# Mutating a minibinder against a Bryobacteraceae superoxide dismutase

The target was superoxide dismutase from a Bryobacteraceae bacterium, possibly a single domain of it.

Target sequence: MRILSVLTPKSTANRSDFERLSLSEEKTLWQLYAGHKVREMYFQPEPIKVVLVWEEENISKVSELLATLPMVQEDLFSIELIHLGPWMPLQALFREEALQ

Starting binder: HLTEKERLIREARYALREAEKYIEKKKDKGKEKDKQYQILVGFVKGAKAVLAEIEEEEEEEEQ

The predicted pose of the binder on its target:
Amino acid sequence: MRILSVLTPKSTANRSDFERLSLSEEKTLWQLYAGHKVREMYFQPEPIKVVLVWEEENISKVSELLATLPMVQEDLFSIELIHLGPWMPLQALFREEALQ
Amino acid sequence: HLTEKERLIREARYALREAEKYIEKKKDKGKEKDKQYQILVGFVKGAKAVLAEIEEEEEEEEQ
Repeated sequence: MRILSVLTPKSTANRSDFERLSLSEEKTLWQLYAGHKVREMYFQPEPIKVVLVWEEENISKVSELLATLPMVQEDLFSIELIHLGPWMPLQALFREEALQ
Repeated sequence: HLTEKERLIREARYALREAEKYIEKKKDKGKEKDKQYQILVGFVKGAKAVLAEIEEEEEEEEQ
């Protein structure tokens, strides 16, 4: 099952929180990627959004894995979970060739 | 040919360079005190530290 998580910084989060936790956060994300749990990682700079594409059995499992992230443990993000269905007829229009 | 890990590292380096350019452009426009800018700087600093550790490991292996 493919699941999208969109993480948006909370208004209570500060630069120092992200600086302090960034190294451990990135190491944890790397482990999840290398373990084939996170398939893709994207970053929107404005407004800031962290976008993770997961391969997991269900949303509950993704929530458990997200809870291993230091910045999630510190409650720095609002999290939206979206189940990505198996079909997007228009995806062919936005494949690698169309976006290059 | 590149492994999946090596390809990701290369893509992360590219994305980091683009993010740094974006940060400098915002800085030149006087947006340094913007909360979104400050958060972005924090993320970029963390990513740089991780990539630097990975690059040090690769250099040690080659020696």

Every structure and effect described here was predicted by computation, and none was measured.

## Side chains along the two helices

Candidate 1 carried p.Phe43Met, in the binder's helix 2, and was predicted to be neutral. Neither it nor the starting design could be placed reliably on the target, so there were no contacts to compare. The starting design remained the parent.

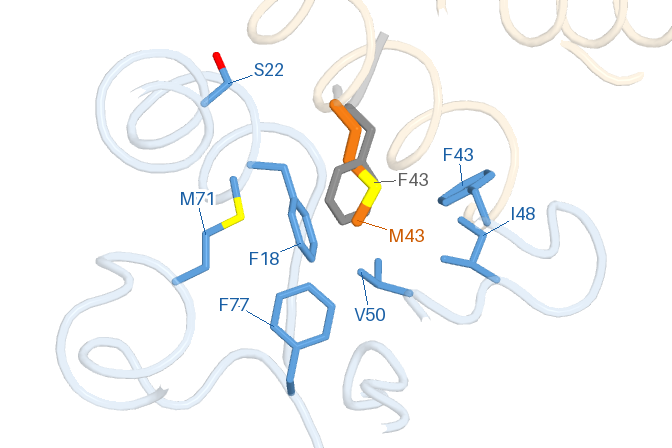
The p.Phe43Met site with target Phe18, Phe43, Ile48 and Phe77, showing the old side chain in gray, the new one in orange and target residues in blue. Dashes in these pictures mark polar contacts in a single prediction; a bond that most other predictions lack is treated as absent in the text.

Candidate 2, p.Ile39Phe, ranked lower than the parent. It put an aromatic ring in place of a branched aliphatic group on helix 2, but with the binding mode still uncertain, no contact could explain the drop.

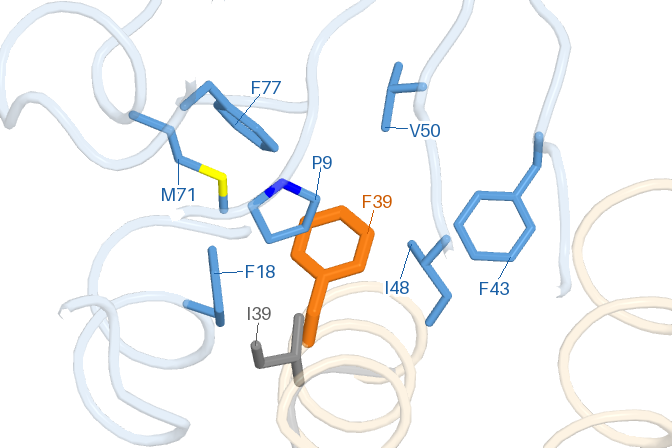
The p.Ile39Phe site with target Pro9, Phe18 and Ile48.

Candidate 3 combined p.Glu4Leu, p.Ile9Met and p.Val50Glu, and was expected to be a weaker binder. Helix 1 lost a charge and helix 2 gained one, yet the placement stayed unresolved and no single mutation could be blamed.

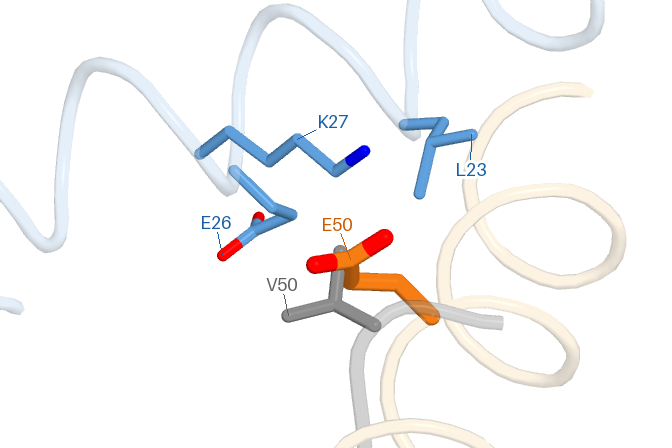
The p.Val50Glu site with target Leu23, Glu26 and Lys27.

In candidate 4, p.Ile39Leu was predicted to be neutral. Moving the side chain's branch point preserved its size and hydrophobicity, and produced no dependable interface.

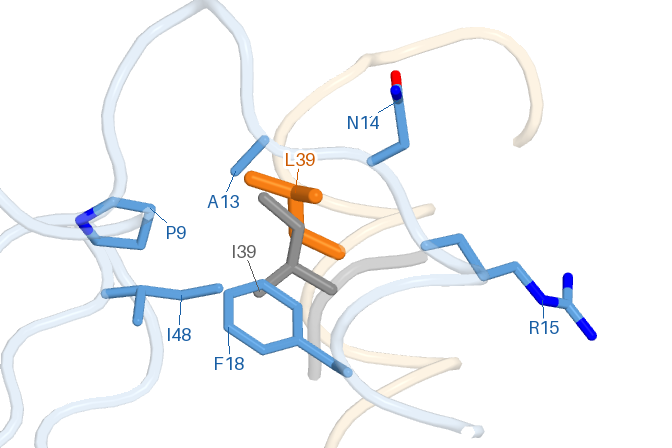
The p.Ile39Leu site with target Pro9, Ala13, Asn14 and Phe18.

Candidate 5, p.Leu8Ile, ranked about level with the parent. This similarly conservative exchange on helix 1 also left the binder without a clear position.

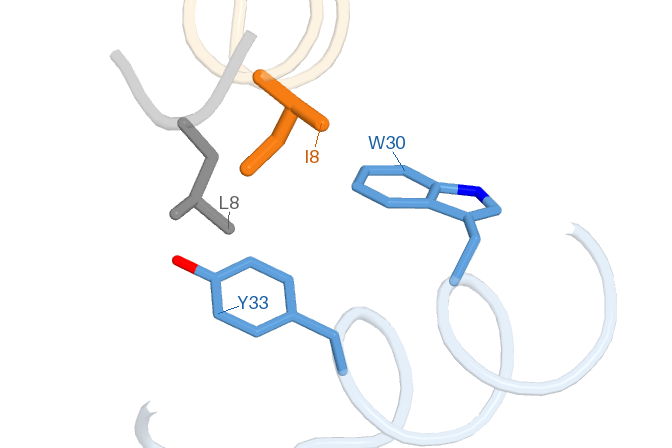
The p.Leu8Ile site with target Trp30 and Tyr33.

Together, p.Gln36Tyr, p.Phe43Leu and p.Ala49Ile made candidate 6 rank lower. All lay on helix 2, and there was again no trustworthy complex from which to read a cause.

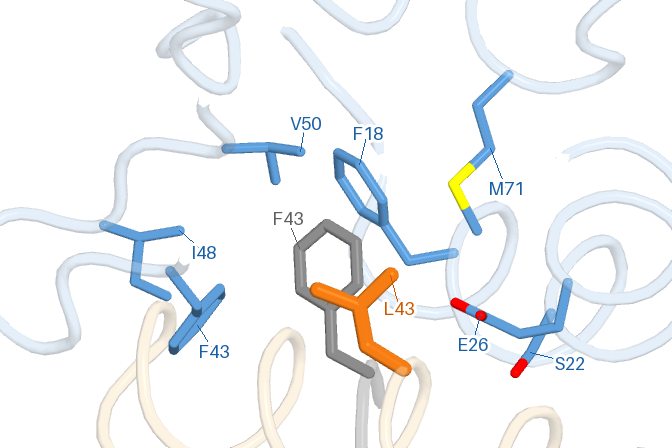
The p.Phe43Leu site with target Phe18, Phe43 and Ile48.

Candidate 7, p.Lys35Met, was predicted to be deleterious. It removed a charged hydrogen-bond donor from helix 2, although the docking was too uncertain to show what that cost. None of the mutations so far was kept.

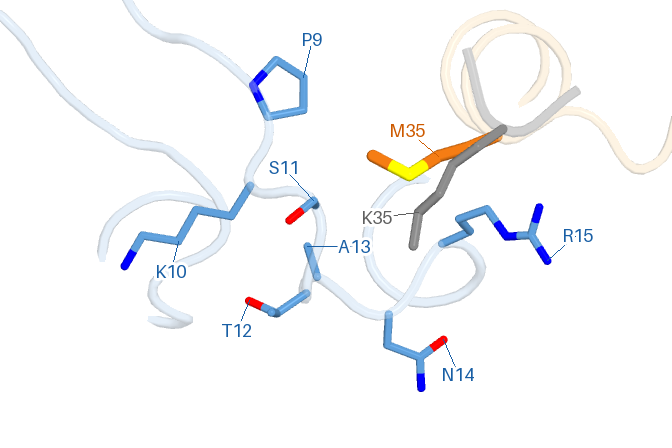
The p.Lys35Met site with target Ser11, Ala13 and Asn14.

## The Pro45–Glu46 loop and the surrounding surface

Candidate 8, p.Tyr22Val, was expected to be a far stronger binder and became the parent. For the first time the complex was well defined, with the binder's Val22, on helix 1, resting against the target's loop residues Pro45 and Glu46. Valine offers a compact nonpolar surface that suits a proline ring, and the much larger tyrosine may have kept the helix from settling there. That is an inference, since the tyrosine had no reliable contacts for comparison.

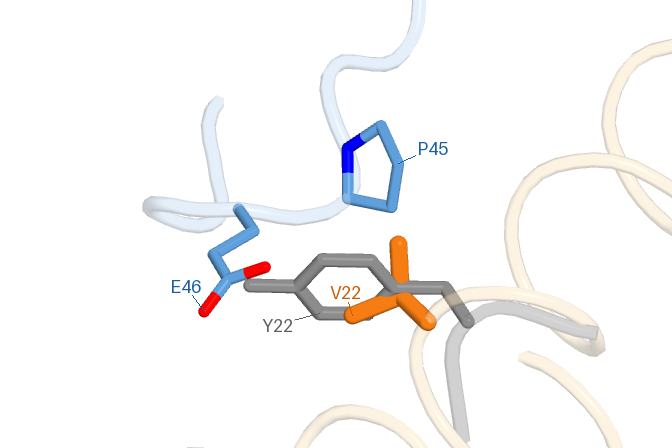
The p.Tyr22Val site with target Pro45 and Glu46, the earlier binder superimposed on the candidate's pose.

Candidate 9 paired p.Glu4Ile with p.Lys35Thr and ranked lower. The binder's Glu4 had both leaned on and hydrogen-bonded to target Tyr33. Isoleucine kept only the packing, and binder Arg7 lost its bond to that tyrosine too. Binder Lys35 had donated hydrogen bonds to target Asn14 and to the backbone of Ser11 and Ala13, whereas the short threonine only grazed Ser11. Either set of lost polar contacts could have accounted for the drop.

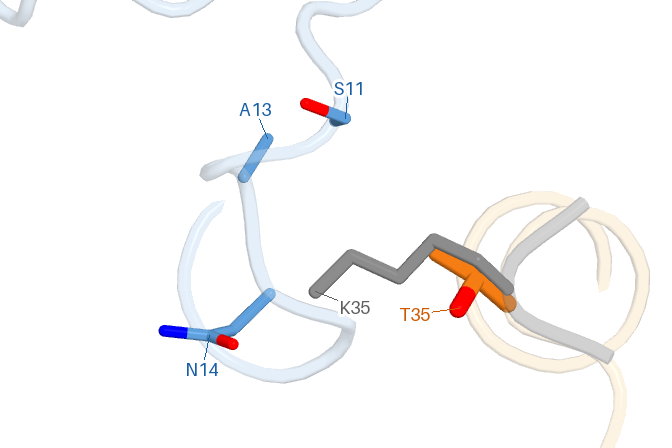
The p.Lys35Thr site with target Ser11, Ala13 and Asn14.

Candidate 10, with p.Lys25Arg and p.Phe43Met, ranked higher, and both mutations were carried forward. The binder's Lys25 had had no consistent partner, but arginine, with its longer reach and broad guanidinium group, formed a salt bridge with target Glu46. Binder Met43 sat against target Phe18, Phe43, Ile48 and Phe77, as the phenylalanine had, giving up only the contact with target Val50. The salt bridge was the more obvious gain, but flexible methionine may also have fitted this hydrophobic patch better. Its earlier neutral result, obtained without a defined interface, could not settle the question.

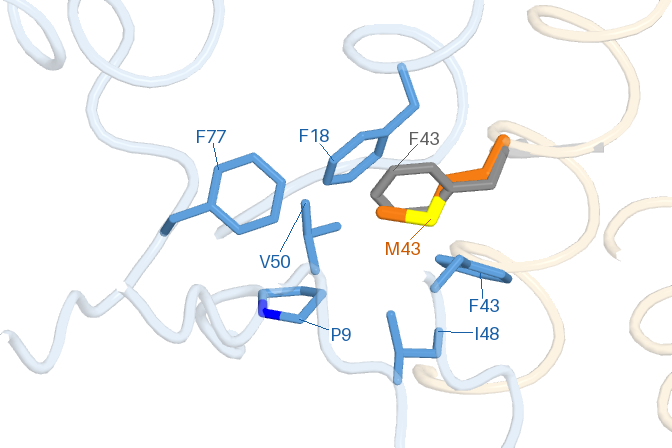
The p.Phe43Met site with target Phe18, Phe43, Ile48 and Phe77.

Candidate 11 introduced p.Val22Met, p.Gln36Val and p.Lys45Gln, which together were predicted to be strongly deleterious. The binder no longer had a reliable position. In the parent, Val22 had met the target's Pro45 and Glu46, and Gln36 had lain against target Ile48 and hydrogen-bonded to its backbone, a bond that a valine side chain cannot make. Binder Lys45 had touched target Glu19 while sitting near the like charge of Arg15. Any relief from neutralizing it was presumably outweighed, perhaps by the longer side chain at 22 or the missing polar group at 36.

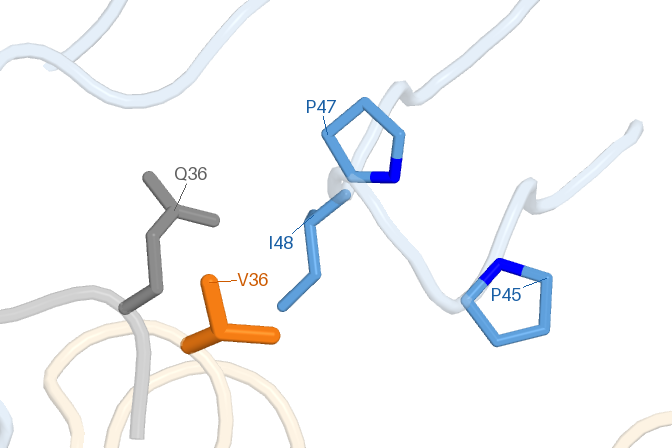
The p.Gln36Val site with target Pro45, Pro47 and Ile48.

## The contact at Tyr33

With p.Glu4Arg and p.Lys26Arg, candidate 12 was expected to be a weaker binder. The binder's Arg4 still lay against target Tyr33, now hydrogen-bonding to its backbone, and added packing and a hydrogen bond with target His36. Binder Arg26 kept the lysine's packing and salt bridge with target Glu46, and binder Leu8 picked up target Met41. These contacts did not explain the decline: the interface looked richer, yet the candidate fared worse and was set aside.

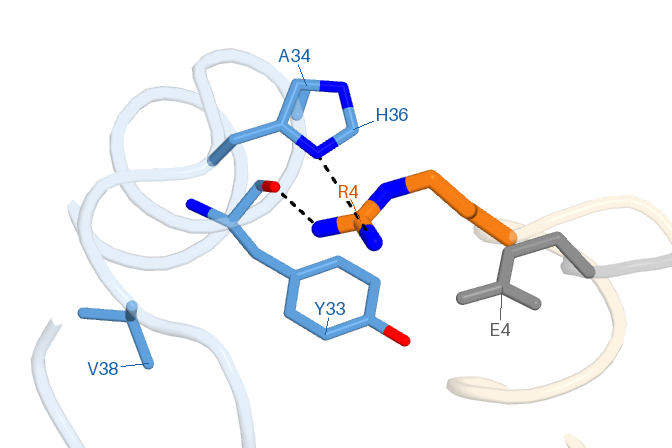
The p.Glu4Arg site with target Tyr33 and His36.

## Helix 2 between the Ser11 and Ile48 loops

Candidate 13 brought together p.Lys35His, p.Gln36Glu and p.Glu61Ala. The set was predicted to be beneficial, and this became the parent. The binder's His35 preserved the lysine's hydrogen bonds to the backbone of target Ser11 and Ala13, and also laid its ring against Ser11. Binder Glu36, about the same size as glutamine, kept the packing and backbone hydrogen bond at target Ile48 and extended its contact to Pro47. Position 61 had no lasting contact with the target before or after.

Elsewhere, binder Ile39 gained contact with target Ala13 and Asn14, and binder Leu8 with Met41. A snugger fit of helix 2 between the loops was a plausible explanation, though no mutation could be credited alone.

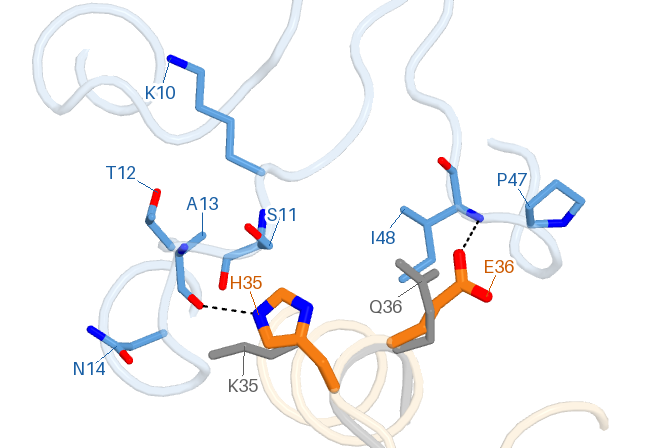
The p.Lys35His and p.Gln36Glu sites with target Ser11, Ala13, Pro47 and Ile48.

Candidate 14, carrying p.His35Leu, p.Gly42Ala and p.Lys45Met, ranked lower. The binder's Leu35 still touched target Ser11 but had no polar group for the loop backbone. Binder Ala42, like the glycine, only skimmed target Arg15, Phe18 and Glu19. Binder Met45 removed the like-charge pairing with Arg15 but lost the packing against Glu19. Binder Ile39 also let go of target Ala13 and Asn14, and binder Val50 of target Ser22, suggesting that helix 2 had loosened along its length.

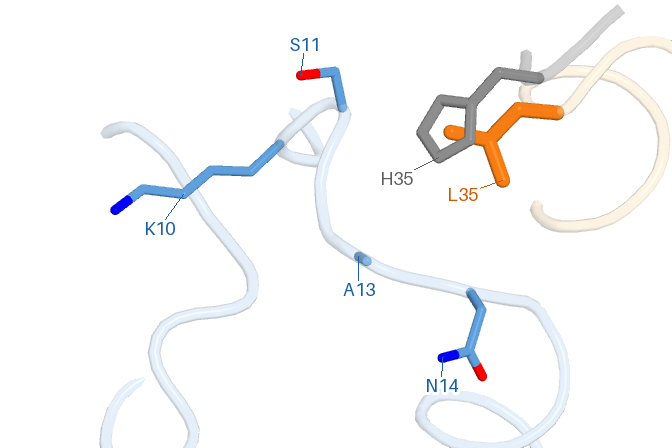
The p.His35Leu site with target Ser11, Ala13 and Asn14.

For candidate 15, p.Glu4Ser, p.His35Ile and p.Glu36Asp were predicted to be strongly deleterious. The binder's Ser4 made only glancing contact with target Tyr33, as did Ile35 with target Ser11 and Ala13, and Asp36 with target Ile48. The hydrogen bonds from all these positions disappeared, and binder Ile39 again lost target Ala13 and Asn14. Aspartate kept glutamate's charge but was one methylene shorter, which suggested that reach mattered, although the accompanying mutations prevented a clean test.

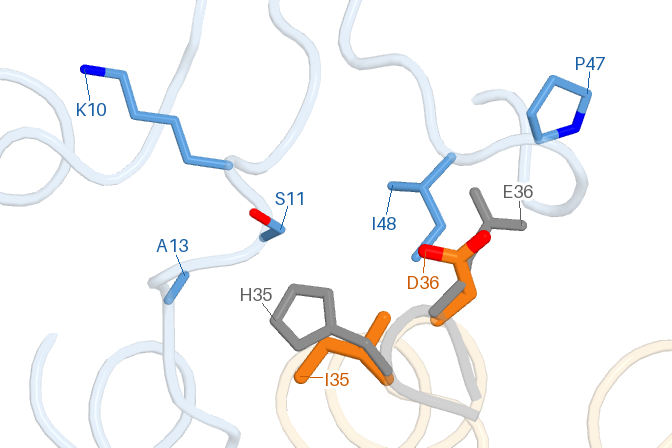
The p.His35Ile and p.Glu36Asp sites with target Ser11, Ala13, Pro47 and Ile48.

Candidate 16 combined p.Val22Ile, p.His35Phe and p.Met43Phe, and was expected to be a much weaker binder. The binder's Ile22 kept the contacts with target Pro45 and Glu46, and the restored binder Phe43 regained target Val50. Binder Phe35 spread across target Pro9, Lys10 and Ser11 but could not replace histidine's backbone hydrogen bonds. Binder Glu36 lost target Pro47, and binder Ile39 lost target Ala13. The missing hydrogen bonds were a likely cause, though the added bulk at 22 or 43 may have contributed.

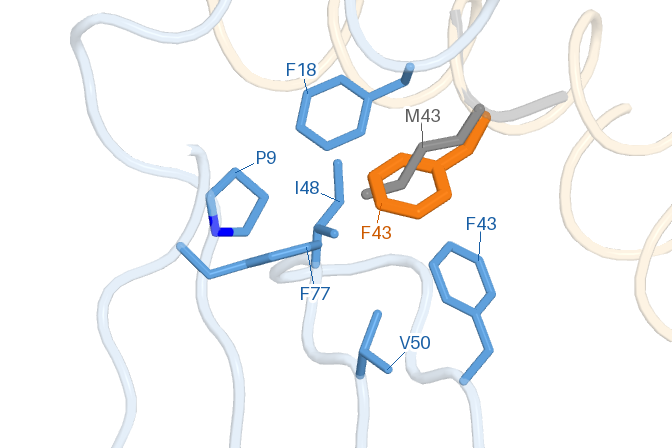
The p.Met43Phe site with target Phe18, Phe43, Ile48, Val50 and Phe77.

## The interface as a whole

Candidate 13 was the best design overall, ranking far higher than the start and having a confidently predicted interface. It carried p.Tyr22Val, p.Lys25Arg, p.Lys35His, p.Gln36Glu, p.Phe43Met and p.Glu61Ala.

Its sequence: HLTEKERLIREARYALREAEKVIERKKDKGKEKDHEYQILVGMVKGAKAVLAEIEEEEEEAEQ

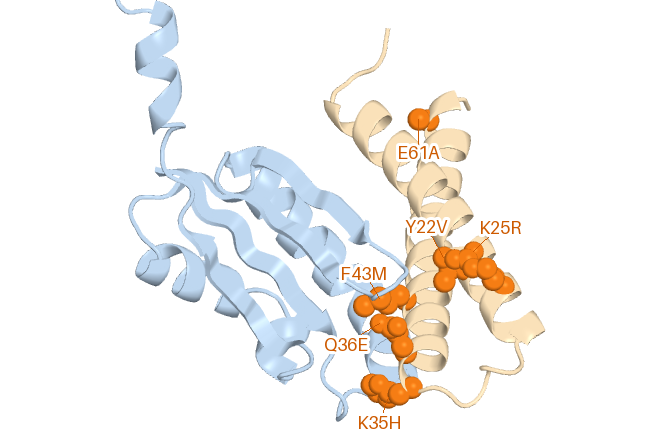
The whole final complex, with the target in pale blue, the binder in pale orange and side chains that differ from the start as orange spheres.

The predictions favored a compact hydrophobic residue at binder position 22, against target Pro45 and Glu46. Valine there was the only improvement traced to a single mutation. Nearby, they favored positive side chains, binder Arg25 and Lys26, pairing with target Glu46.

On helix 2, the favored designs had a hydrogen-bond donor at position 35, histidine or lysine, for the target's Ser11–Ala13 backbone. At 36 they had glutamate or glutamine, long enough to reach the backbone of target Ile48. Binder Ile39, Leu40 and Met43 supplied the nonpolar center, together covering target Phe18, Phe43, Ile48 and Phe77. At the edges, binder Glu4, Arg7 and Leu8 held target Tyr33, binder Gln38 and Val41 met target Arg15, and binder Val50 and Glu53 met target Leu23.

The predictions disfavored larger residues at 22, nonpolar or short ones at 35, shorter ones at 36, and the replacements tried for Glu4, though most of that evidence came from combined mutations. They gave no support to adding contacts for their own sake, especially at the expense of hydrogen bonds to the target's loop backbones.